# Mutating a minibinder against a Spirosoma pentapeptide repeat protein

The target was a pentapeptide repeat-containing protein from Spirosoma, possibly a single domain of it.

Target sequence: MHTFYLQTCDGDLIAEVSIAENSLTMAVQQAIDNNIDLSDADFQGKNLDSLLAAGAQLNRANFSQSSLVGADFSGAQLKDTSFAYADLTGAIFSNSSLNLLTDFTGSIMMNTIYETG

Starting binder sequence: QSIPREEAFAILGDQLKFLHGVAKAFKLEVKEDQVKEQLFRYLKNFAKSPEEARRFVEEFAKTEEYKKILKEMKQ

The predicted pose of the binder on its target:
């Protein structure tokens, strides 16, 4: 078993996730599947390729400098979320909740799907 | 150390054009206070202090370049 500590940017614990795989992506995906609120979560610089984050609560989360190739954020809450300098190649944002404070500065957005509501 | 005013305005101009592209791609509602906040957050990475960054953003917001792009961003 591998244990992952999901924390806010201020270092407060959001969730402790224990899974068989040594994969942060799988741990985060399990938290999302369990409807854990990941608002303010700190994922700076992490590899989260192919993350299934549909409908996830991620307002103000920090994905700056992360790898999110092929991640699915469909319907996710992403207001004030940072994707600065992240690799968003192939990421999906369909029907996600964004505002102008959602930060895409320097991100790679090749084949990114933008259809939002 | 302080950045020169001209360099600060070039940085802000480039970021404003980028924000225009993002707002268009995601069809986001453009609010000037959020534009200024994004410009401030970006320039803060280059400026000596948050106060200097805020001052340059307010000065930049008085320029014709800023006003023209903001008008285009709002439609």
């Amino acid at each position: 078993m591998h244990t992952f500590y999901l924390q806010t940017c201020d270092g407060d614990l959001i969730a402790e996730v224990s899974i068989a795989e040594n994969s942060l992506t799988m741990a985060v995906q399990q938290a999302i599947d369990n409807n854990i609120d990941l608002s303010d979560a700190d994922f700076q610089g992490k590899n989260l390729d192919s993350l299934l984050a549909a409908g996830a609560q991620l307002n103000r989360a920090n994905f700056s400098q992360s790898s999110l190739v092929g991640a699915d954020f469909s319907g996710a809450q992403l207001k004030d979320t940072s994707f600065a300098y992240a690799d968003l190649t192939g990421a999906i944002f369909s029907n996600s909740s964004l505002n102008l404070l959602t930060d895409f500065t320097g991100s790679i957005m090749m084949n990114t799907i933008y259809e939002t509501g | 150390q302080s950045i020169p005013r001209e360099e600060a305005f070039a940085i802000l101009g480039d970021q404003l054009k980028f924000l225009h592209g993002v707002a268009k791609a995601f069809k986001l509602e453009v609010k000037e206070d959020q534009v200024k906040e994004q410009l401030f957050r970006y320039l803060k990475n280059f400026a000596k202090s948050p106060e200097e960054a805020r001052r340059f953003v307010e000065e930049f917001a008085k320029t014709e370049e800023y006003k023209k792009i903001l008008k285009e961003m709002k439609q």

All structures and changes in binding described here were predicted by computation, and none was measured.

## Mutant 1

Leu28Trp replaced a binder loop residue that rested against the target's Leu98 and Leu100. The mutation was predicted to impair binding severely. The mutant could not be placed reliably on the target, perhaps because the indole ring was too large for a space that fitted leucine.

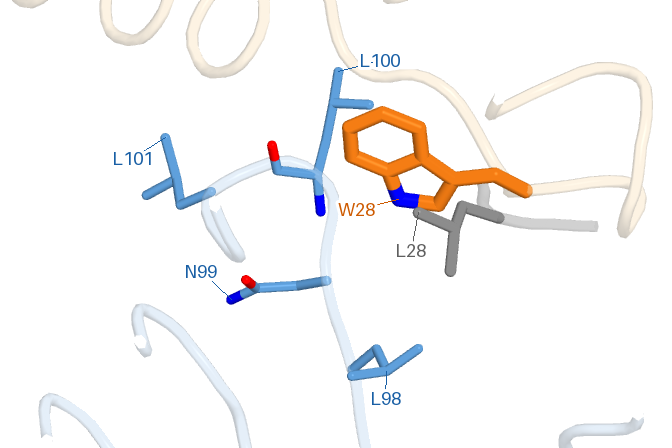
Leu28Trp is overlaid on the parent's pose near target Leu98 to Leu101, with the old side chain gray, the new one orange and target residues blue. Dashes in these pictures mark polar contacts in a single prediction; a bond that most other predictions lack is treated as absent in the text.

## Mutant 2

In the binder's second helix, Arg41Tyr changed a residue that only grazed target Leu101. Predicted affinity was much lower than that of the parent sequence. Tyrosine made no lasting target contact, suggesting that a rigid ring could not substitute for arginine's reach or charge.

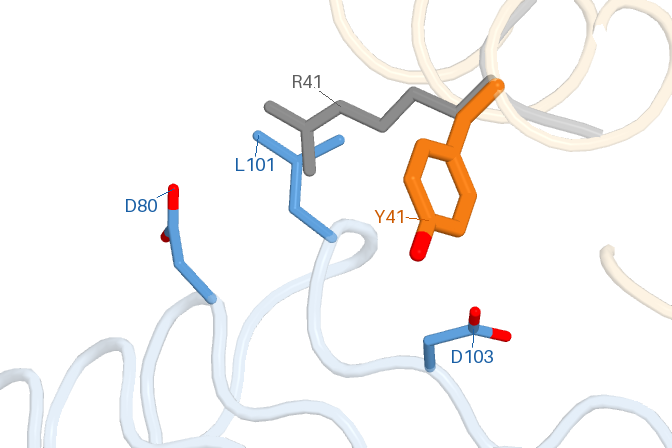
Arg41Tyr is shown with target Asp80, Leu101 and Asp103.

## Mutant 3

Arg41Phe put a different ring in place of the same arginine beside target Leu101. Predicted binding was weaker, and the parent sequence stayed. Phenylalanine also failed to engage the target, so tyrosine's hydroxyl was probably not the whole problem.

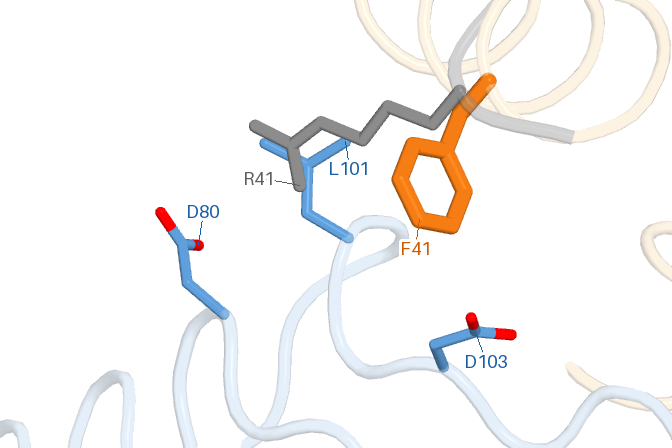
Arg41Phe appears alongside target Asp80, Leu101 and Asp103.

## Mutant 4

Lys31Trp altered a binder loop residue in marginal contact with target Leu100. It was predicted to be harmless, but offered no gain and was not kept. Tryptophan's contact was just as faint, so its extra nonpolar surface probably went unused.

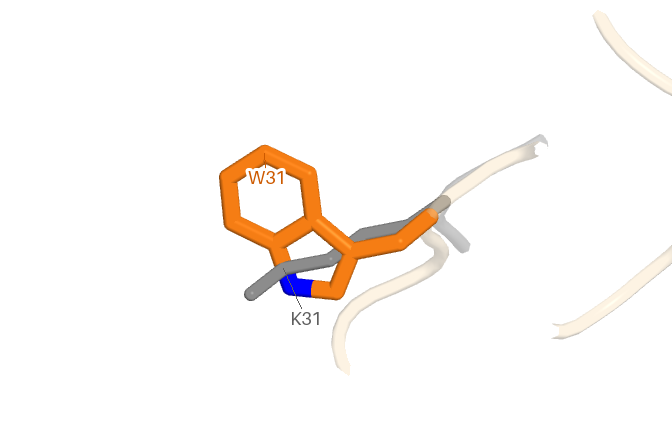
Lys31Trp is shown with no target residue near enough to draw.

## Mutant 5

Phe18Lys, Val22Leu and Phe26Leu changed the binder's first helix. Phe18 had lain against target Phe104 and Thr105, and Val22 against Phe104. Phe26 had nestled among target Phe93, Leu98, Phe104, Met109 and Tyr114, with a backbone hydrogen bond to Thr116.

The combination was predicted to be highly damaging, and no dependable bound structure emerged. Removing two rings from a hydrophobic patch while adding a charge was a likely cause, although the individual effects could not be separated.

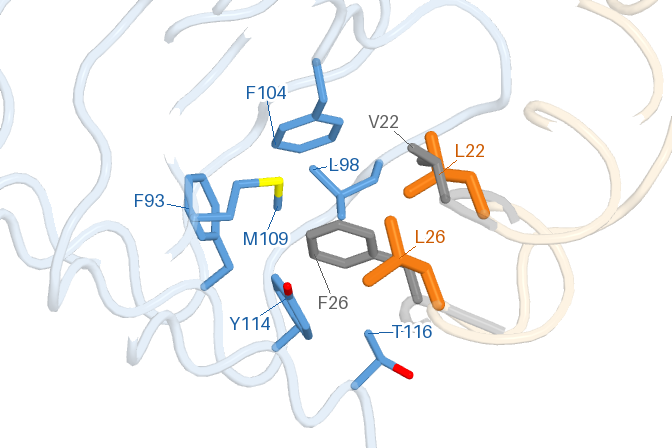
Phe26Leu and Val22Leu are shown with target Phe93, Leu98, Phe104, Met109, Tyr114 and Thr116.

## Mutant 6

This mutant combined Gln15Ala, Phe18Lys and Arg41Gln. In the parent sequence, Gln15 of the first helix hydrogen-bonded to target Thr105, Phe18 covered target Phe104 and Thr105, and Arg41 skimmed target Leu101.

Predicted binding was far weaker. Ala15 and Gln41 held no target contacts, Lys18 only brushed target Phe104 through Ser107, and binder Val35 lost touch with target Leu100. Both mutants carrying Phe18Lys had fared badly, hinting that a charge suited this surface poorly, but neither isolated it.

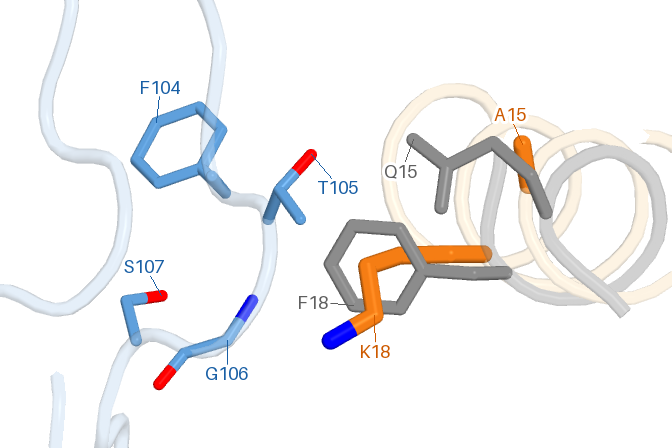
Phe18Lys and Gln15Ala appear with target Phe104, Thr105, Gly106 and Ser107.

## Mutant 7

Gln34Ile, Gln38Tyr and Arg41Met all fell in the binder's second helix. Gln34 had leaned on target Leu100 and Leu101, while Gln38 hydrogen-bonded to their backbone and pressed against Leu101, which binder Arg41 grazed.

Together they were predicted to impair binding greatly. The complex was too uncertain for contacts to be read, and any of the three, including the bulky ring at position 38, could have spoiled the fit.

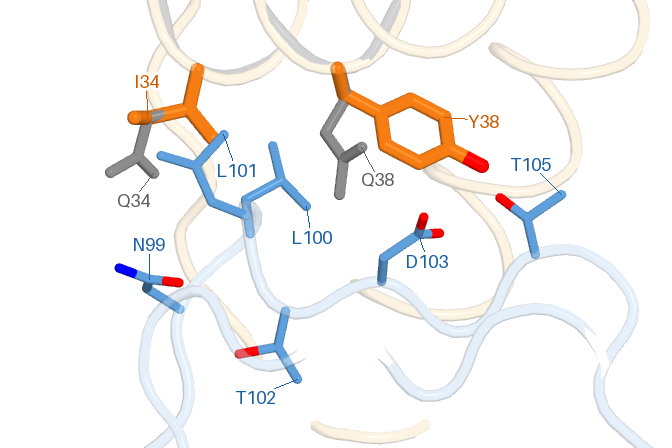
Gln38Tyr and Gln34Ile are overlaid on the parent's pose near target Asn99 to Asp103 and Thr105.

## Mutant 8

Gln34Ile was then made alone, at the position facing target Leu100 and Leu101. Predicted affinity was much lower. Isoleucine still met both leucines, but binder Gln38 lost its hydrogen bond to the backbone of target Leu100. A side chain that branches close to the helix backbone may have shifted the local fit, despite its apparently suitable hydrophobicity.

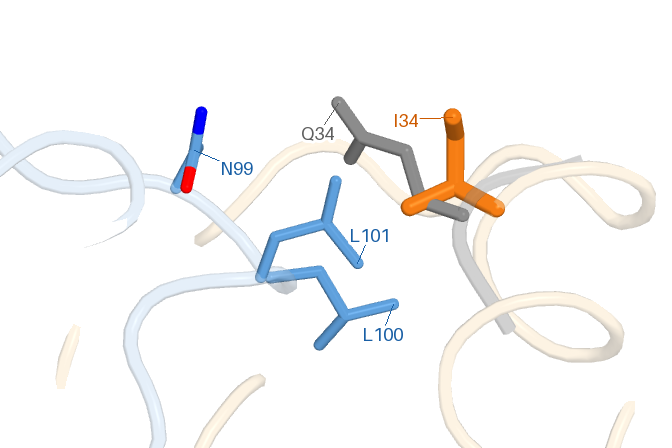
Gln34Ile is shown beside target Asn99, Leu100 and Leu101.

## Mutant 9

Gln15Tyr, Leu28Ile and Asp33Glu came together. Binder Gln15 had hydrogen-bonded to target Thr105, Leu28 had touched target Leu98 and Leu100, and Asp33 in the second helix had no regular target partner.

The set was predicted to be tolerated, with binding about unchanged, and was not carried forward. Tyr15 kept the hydrogen bond and also lay against Thr105, Ile28 added target Asn99 to its neighbours, and Glu33 stayed off the interface. The new contacts may have been worth little, or gains and losses may have cancelled.

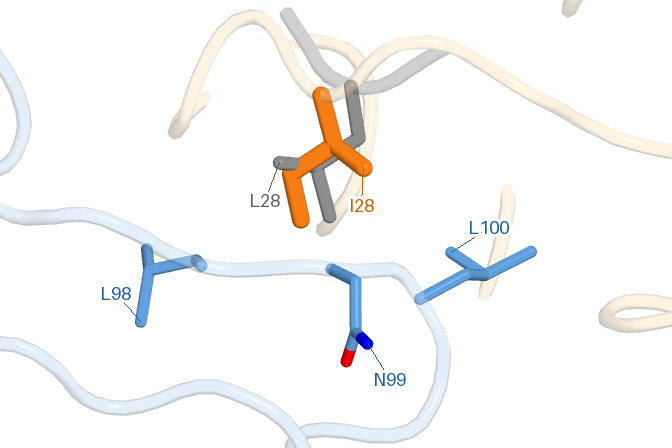
Leu28Ile appears with target Leu98, Asn99 and Leu100.

## Mutant 10

Glu37Pro replaced a second-helix residue that sat against target Leu101. It was predicted to be very harmful, and no reliable binding arrangement was found. Proline lacks the backbone amide hydrogen that a helix uses, so it probably distorted this part of the binder.

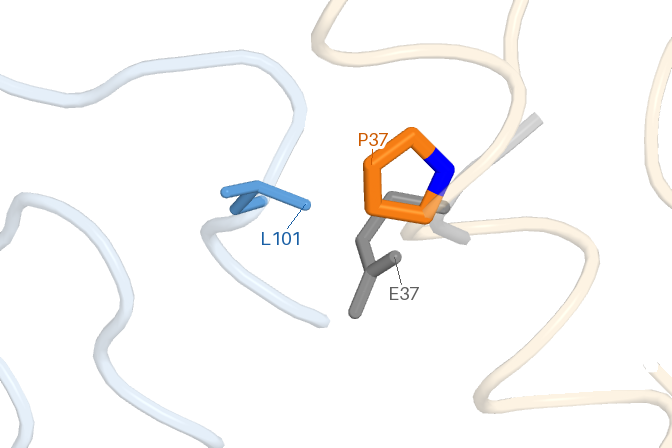
Glu37Pro is shown next to target Leu101.

## Mutant 11

Phe26Tyr added a hydroxyl to the binder ring surrounded by target Phe93, Leu98, Phe104, Met109 and Tyr114. Predicted binding was much weaker, and the binder's placement became uncertain. The hydrophobic pocket probably offered the hydroxyl too little room, or no hydrogen bond to repay the cost of leaving water.

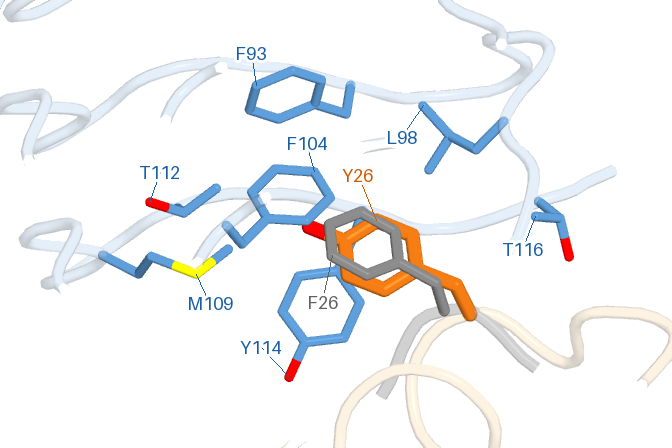
Phe26Tyr appears among target Phe93, Leu98, Phe104, Met109, Thr112, Tyr114 and Thr116.

## Mutant 12

Tyr42Ile removed a second-helix ring that rested on target Thr105. Predicted affinity was about the same, and the parent sequence was retained. Isoleucine scarcely reached Thr105, suggesting that close contact from this position was not essential.

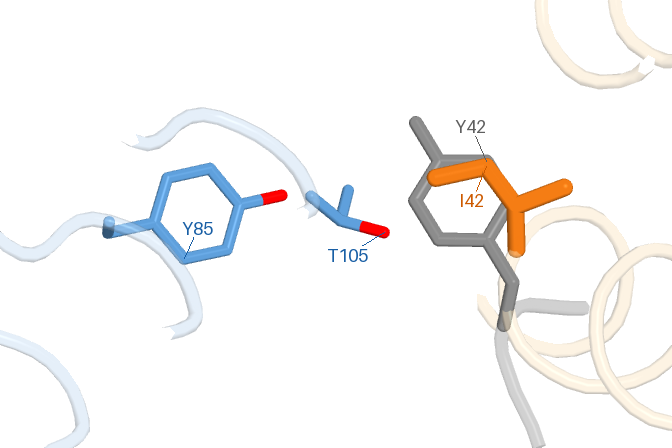
Tyr42Ile is shown with target Tyr85 and Thr105.

## Mutant 13

Gln38Met replaced the glutamine that touched target Leu101 and hydrogen-bonded to the backbone of Leu100 and Leu101. It was predicted to improve binding, and the mutant became the parent sequence.

Methionine gave up those hydrogen bonds and fitted against target Leu101 and Asp103. An interface hydrogen bond often just replaces one made with water, so a flexible nonpolar chain of similar length may have been cheaper to bury.

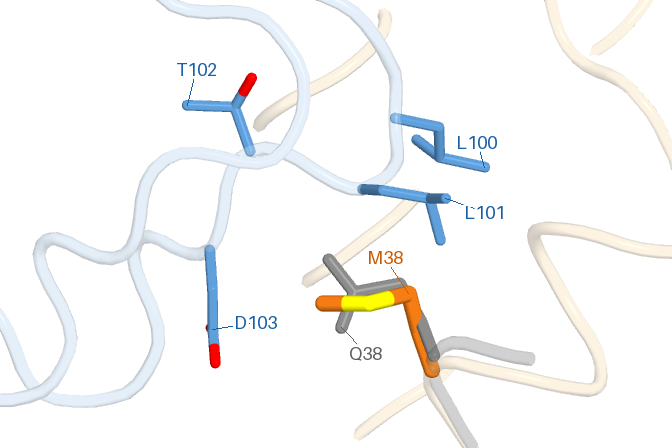
Gln38Met appears with target Leu100, Leu101, Thr102 and Asp103.

## Mutant 14

Lys27Asp, Glu37Lys and Arg41Gln were added to the new parent sequence. Lys27, in the binder's loop, had lightly touched target Thr116, while Glu37 lay against target Leu101 and Arg41 brushed it.

The trio was predicted to be severely damaging and gave no trustworthy complex. Reversing two charges and removing another may have upset electrostatics within the binder or across the interface, but no single mutation could be blamed.

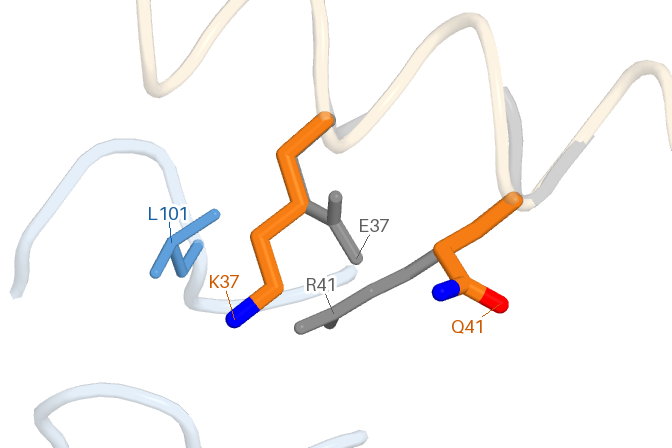
Glu37Lys and Arg41Gln are overlaid on the parent's pose beside target Leu101.

## Mutant 15

Gln15Tyr, now on its own, replaced the binder's hydrogen-bond partner for target Thr105. Predicted affinity was higher, and Tyr15 joined Met38 in the parent sequence.

Tyrosine preserved the hydrogen bond and added close packing with Thr105, which probably supplied the gain. In mutant 9, the accompanying mutations may have masked this benefit, or it may have required Met38.

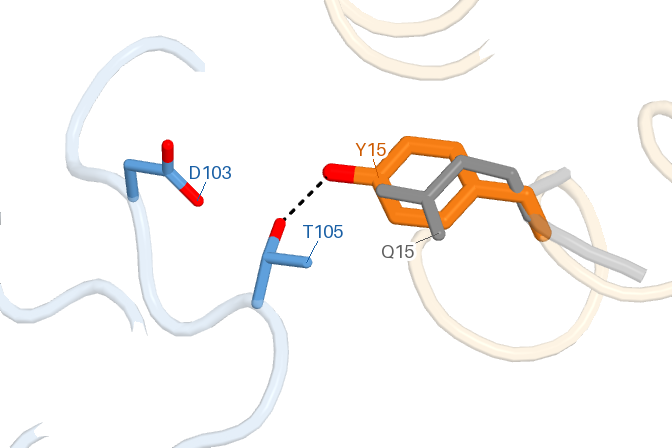
Gln15Tyr is shown with target Asp103 and Thr105.

## Mutant 16

This mutant carried Phe26Leu, Leu28Met and Gln34Met. Binder Phe26 had occupied the target's hydrophobic pocket, Leu28 had lain along target Leu98, Asn99 and Leu100, and Gln34 had met target Leu100 and Leu101.

Predicted binding was far weaker, with no well-defined complex. As in mutant 5, leucine may have filled the pocket less well than a flat ring, although other mutations accompanied it both times.

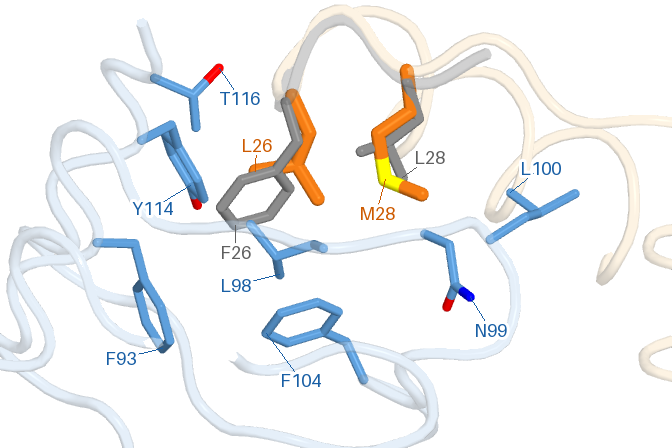
Phe26Leu and Leu28Met are overlaid on the parent's pose near target residues including Phe93, Leu98, Leu100, Phe104 and Tyr114.

## Mutant 17

Phe26Trp, Leu28Ile and Val35Phe changed the binder's pocket residue, its loop contact with target Leu98 to Leu100, and a second-helix valine touching target Leu100. They were predicted to be very harmful, leaving the binding geometry unresolved. Because Leu28Ile had been part of a tolerated set, crowding by one or both new rings seemed the likelier explanation.

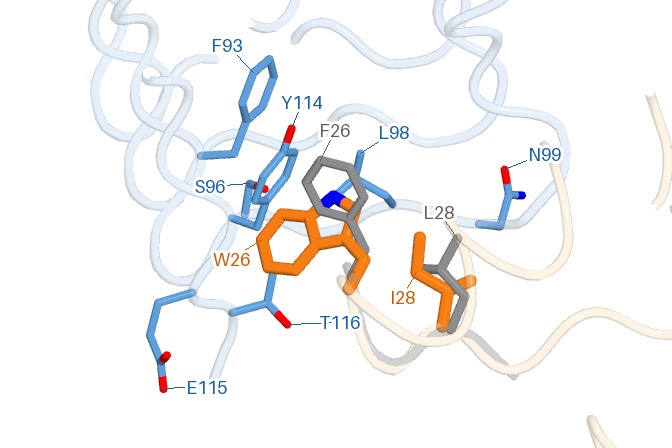
Phe26Trp and Leu28Ile are overlaid on the parent's pose near target residues including Phe93, Leu98, Asn99, Tyr114 and Thr116.

## Mutant 18

Phe46Tyr modified a second-helix residue without a persistent target contact. It was predicted to be harmless, with no real gain, and was not adopted. Tyrosine likewise stayed clear of the target, which probably explained why a hydroxyl mattered so much less here than at position 26.

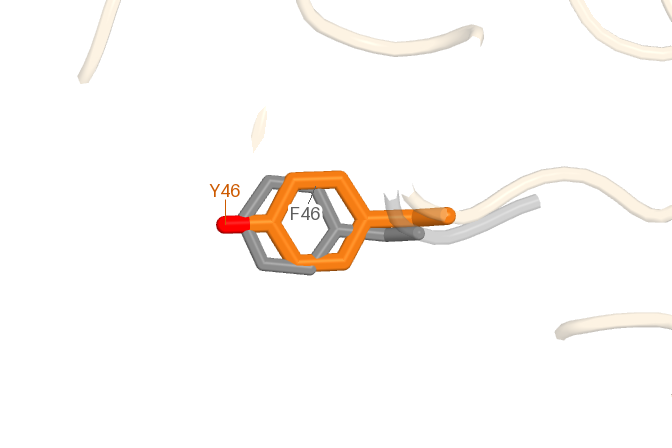
Phe46Tyr appears without target residues, none being close enough to draw.

## Mutant 19

Ala25Leu, Gln34Glu and Lys68Glu were made together. Ala25, in the binder's first helix, had touched target Tyr114, Gln34 had rested on target Leu100 and Leu101, and Lys68 in the fourth helix had no lasting target contact.

The combination was predicted to be advantageous and became the parent sequence. Leu25 and Glu34 kept their predecessors' partners, Glu68 remained unengaged, and binder Arg41 gained a salt bridge to target Asp80. Leucine may have covered more of Tyr114, while glutamate, unlike isoleucine, preserved glutamine's shape. The salt bridge could also have helped, but the gain could not be assigned to any one mutation.

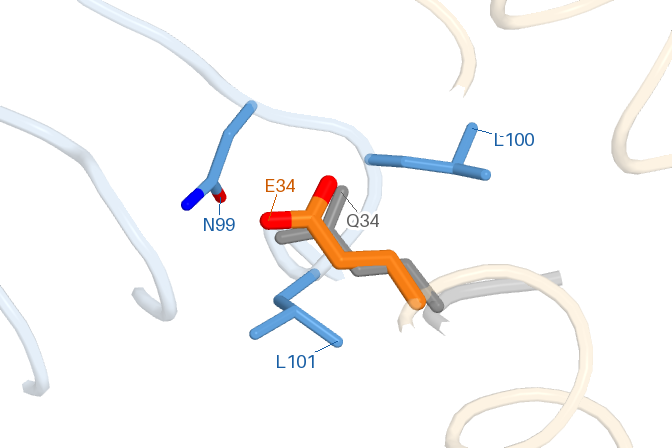
Gln34Glu is shown beside target Asn99, Leu100 and Leu101.

## The final design and what the target wants

The best design was mutant 19, which carried Gln15Tyr, Ala25Leu, Gln34Glu, Gln38Met and Lys68Glu. Its predicted binding was far stronger than that of the starting binder, and its interface was modelled with confidence.

Final binder sequence: QSIPREEAFAILGDYLKFLHGVAKLFKLEVKEDEVKEMLFRYLKNFAKSPEEARRFVEEFAKTEEYKEILKEMKQ

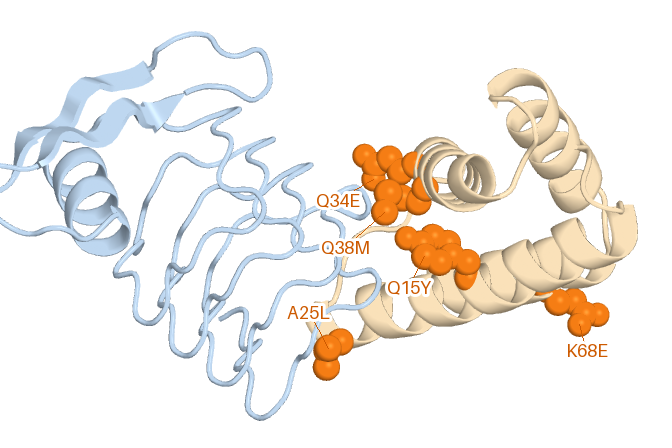
The whole final complex is shown with the target pale blue, the binder pale orange and the side chains that differ from the start as orange spheres.

The predictions favored a binder that covered the target's hydrophobic loop residues with closely sized side chains. At its centre was Phe26, in the pocket formed by target Phe93, Leu98, Phe104, Met109 and Tyr114. Around it, binder Phe18 and Val22 covered target Phe104, while the aliphatic Leu28 and Val35 met target Leu100.

The clearest predicted gains came from a flexible, nonpolar methionine at binder position 38 and from a tyrosine at 15 that both hydrogen-bonded to and lay against target Thr105. The predictions also favored glutamine or glutamate at 34, and keeping Glu37 beside target Leu101 and Arg41 within reach of target Asp80. Binder Leu25, Glu34 and Glu68 were supported only as a group, and the mutations at 31, 42 and 46 made little difference.

The predictions argued against tyrosine at 26, tryptophan at 28, isoleucine at 34, proline at 37 and aromatic rings at 41. With less certainty, since they appeared only in combinations, lysine at 18, a resized side chain at 26, rings at 35 or 38 and charge reversals at 27 and 37 were also disfavored.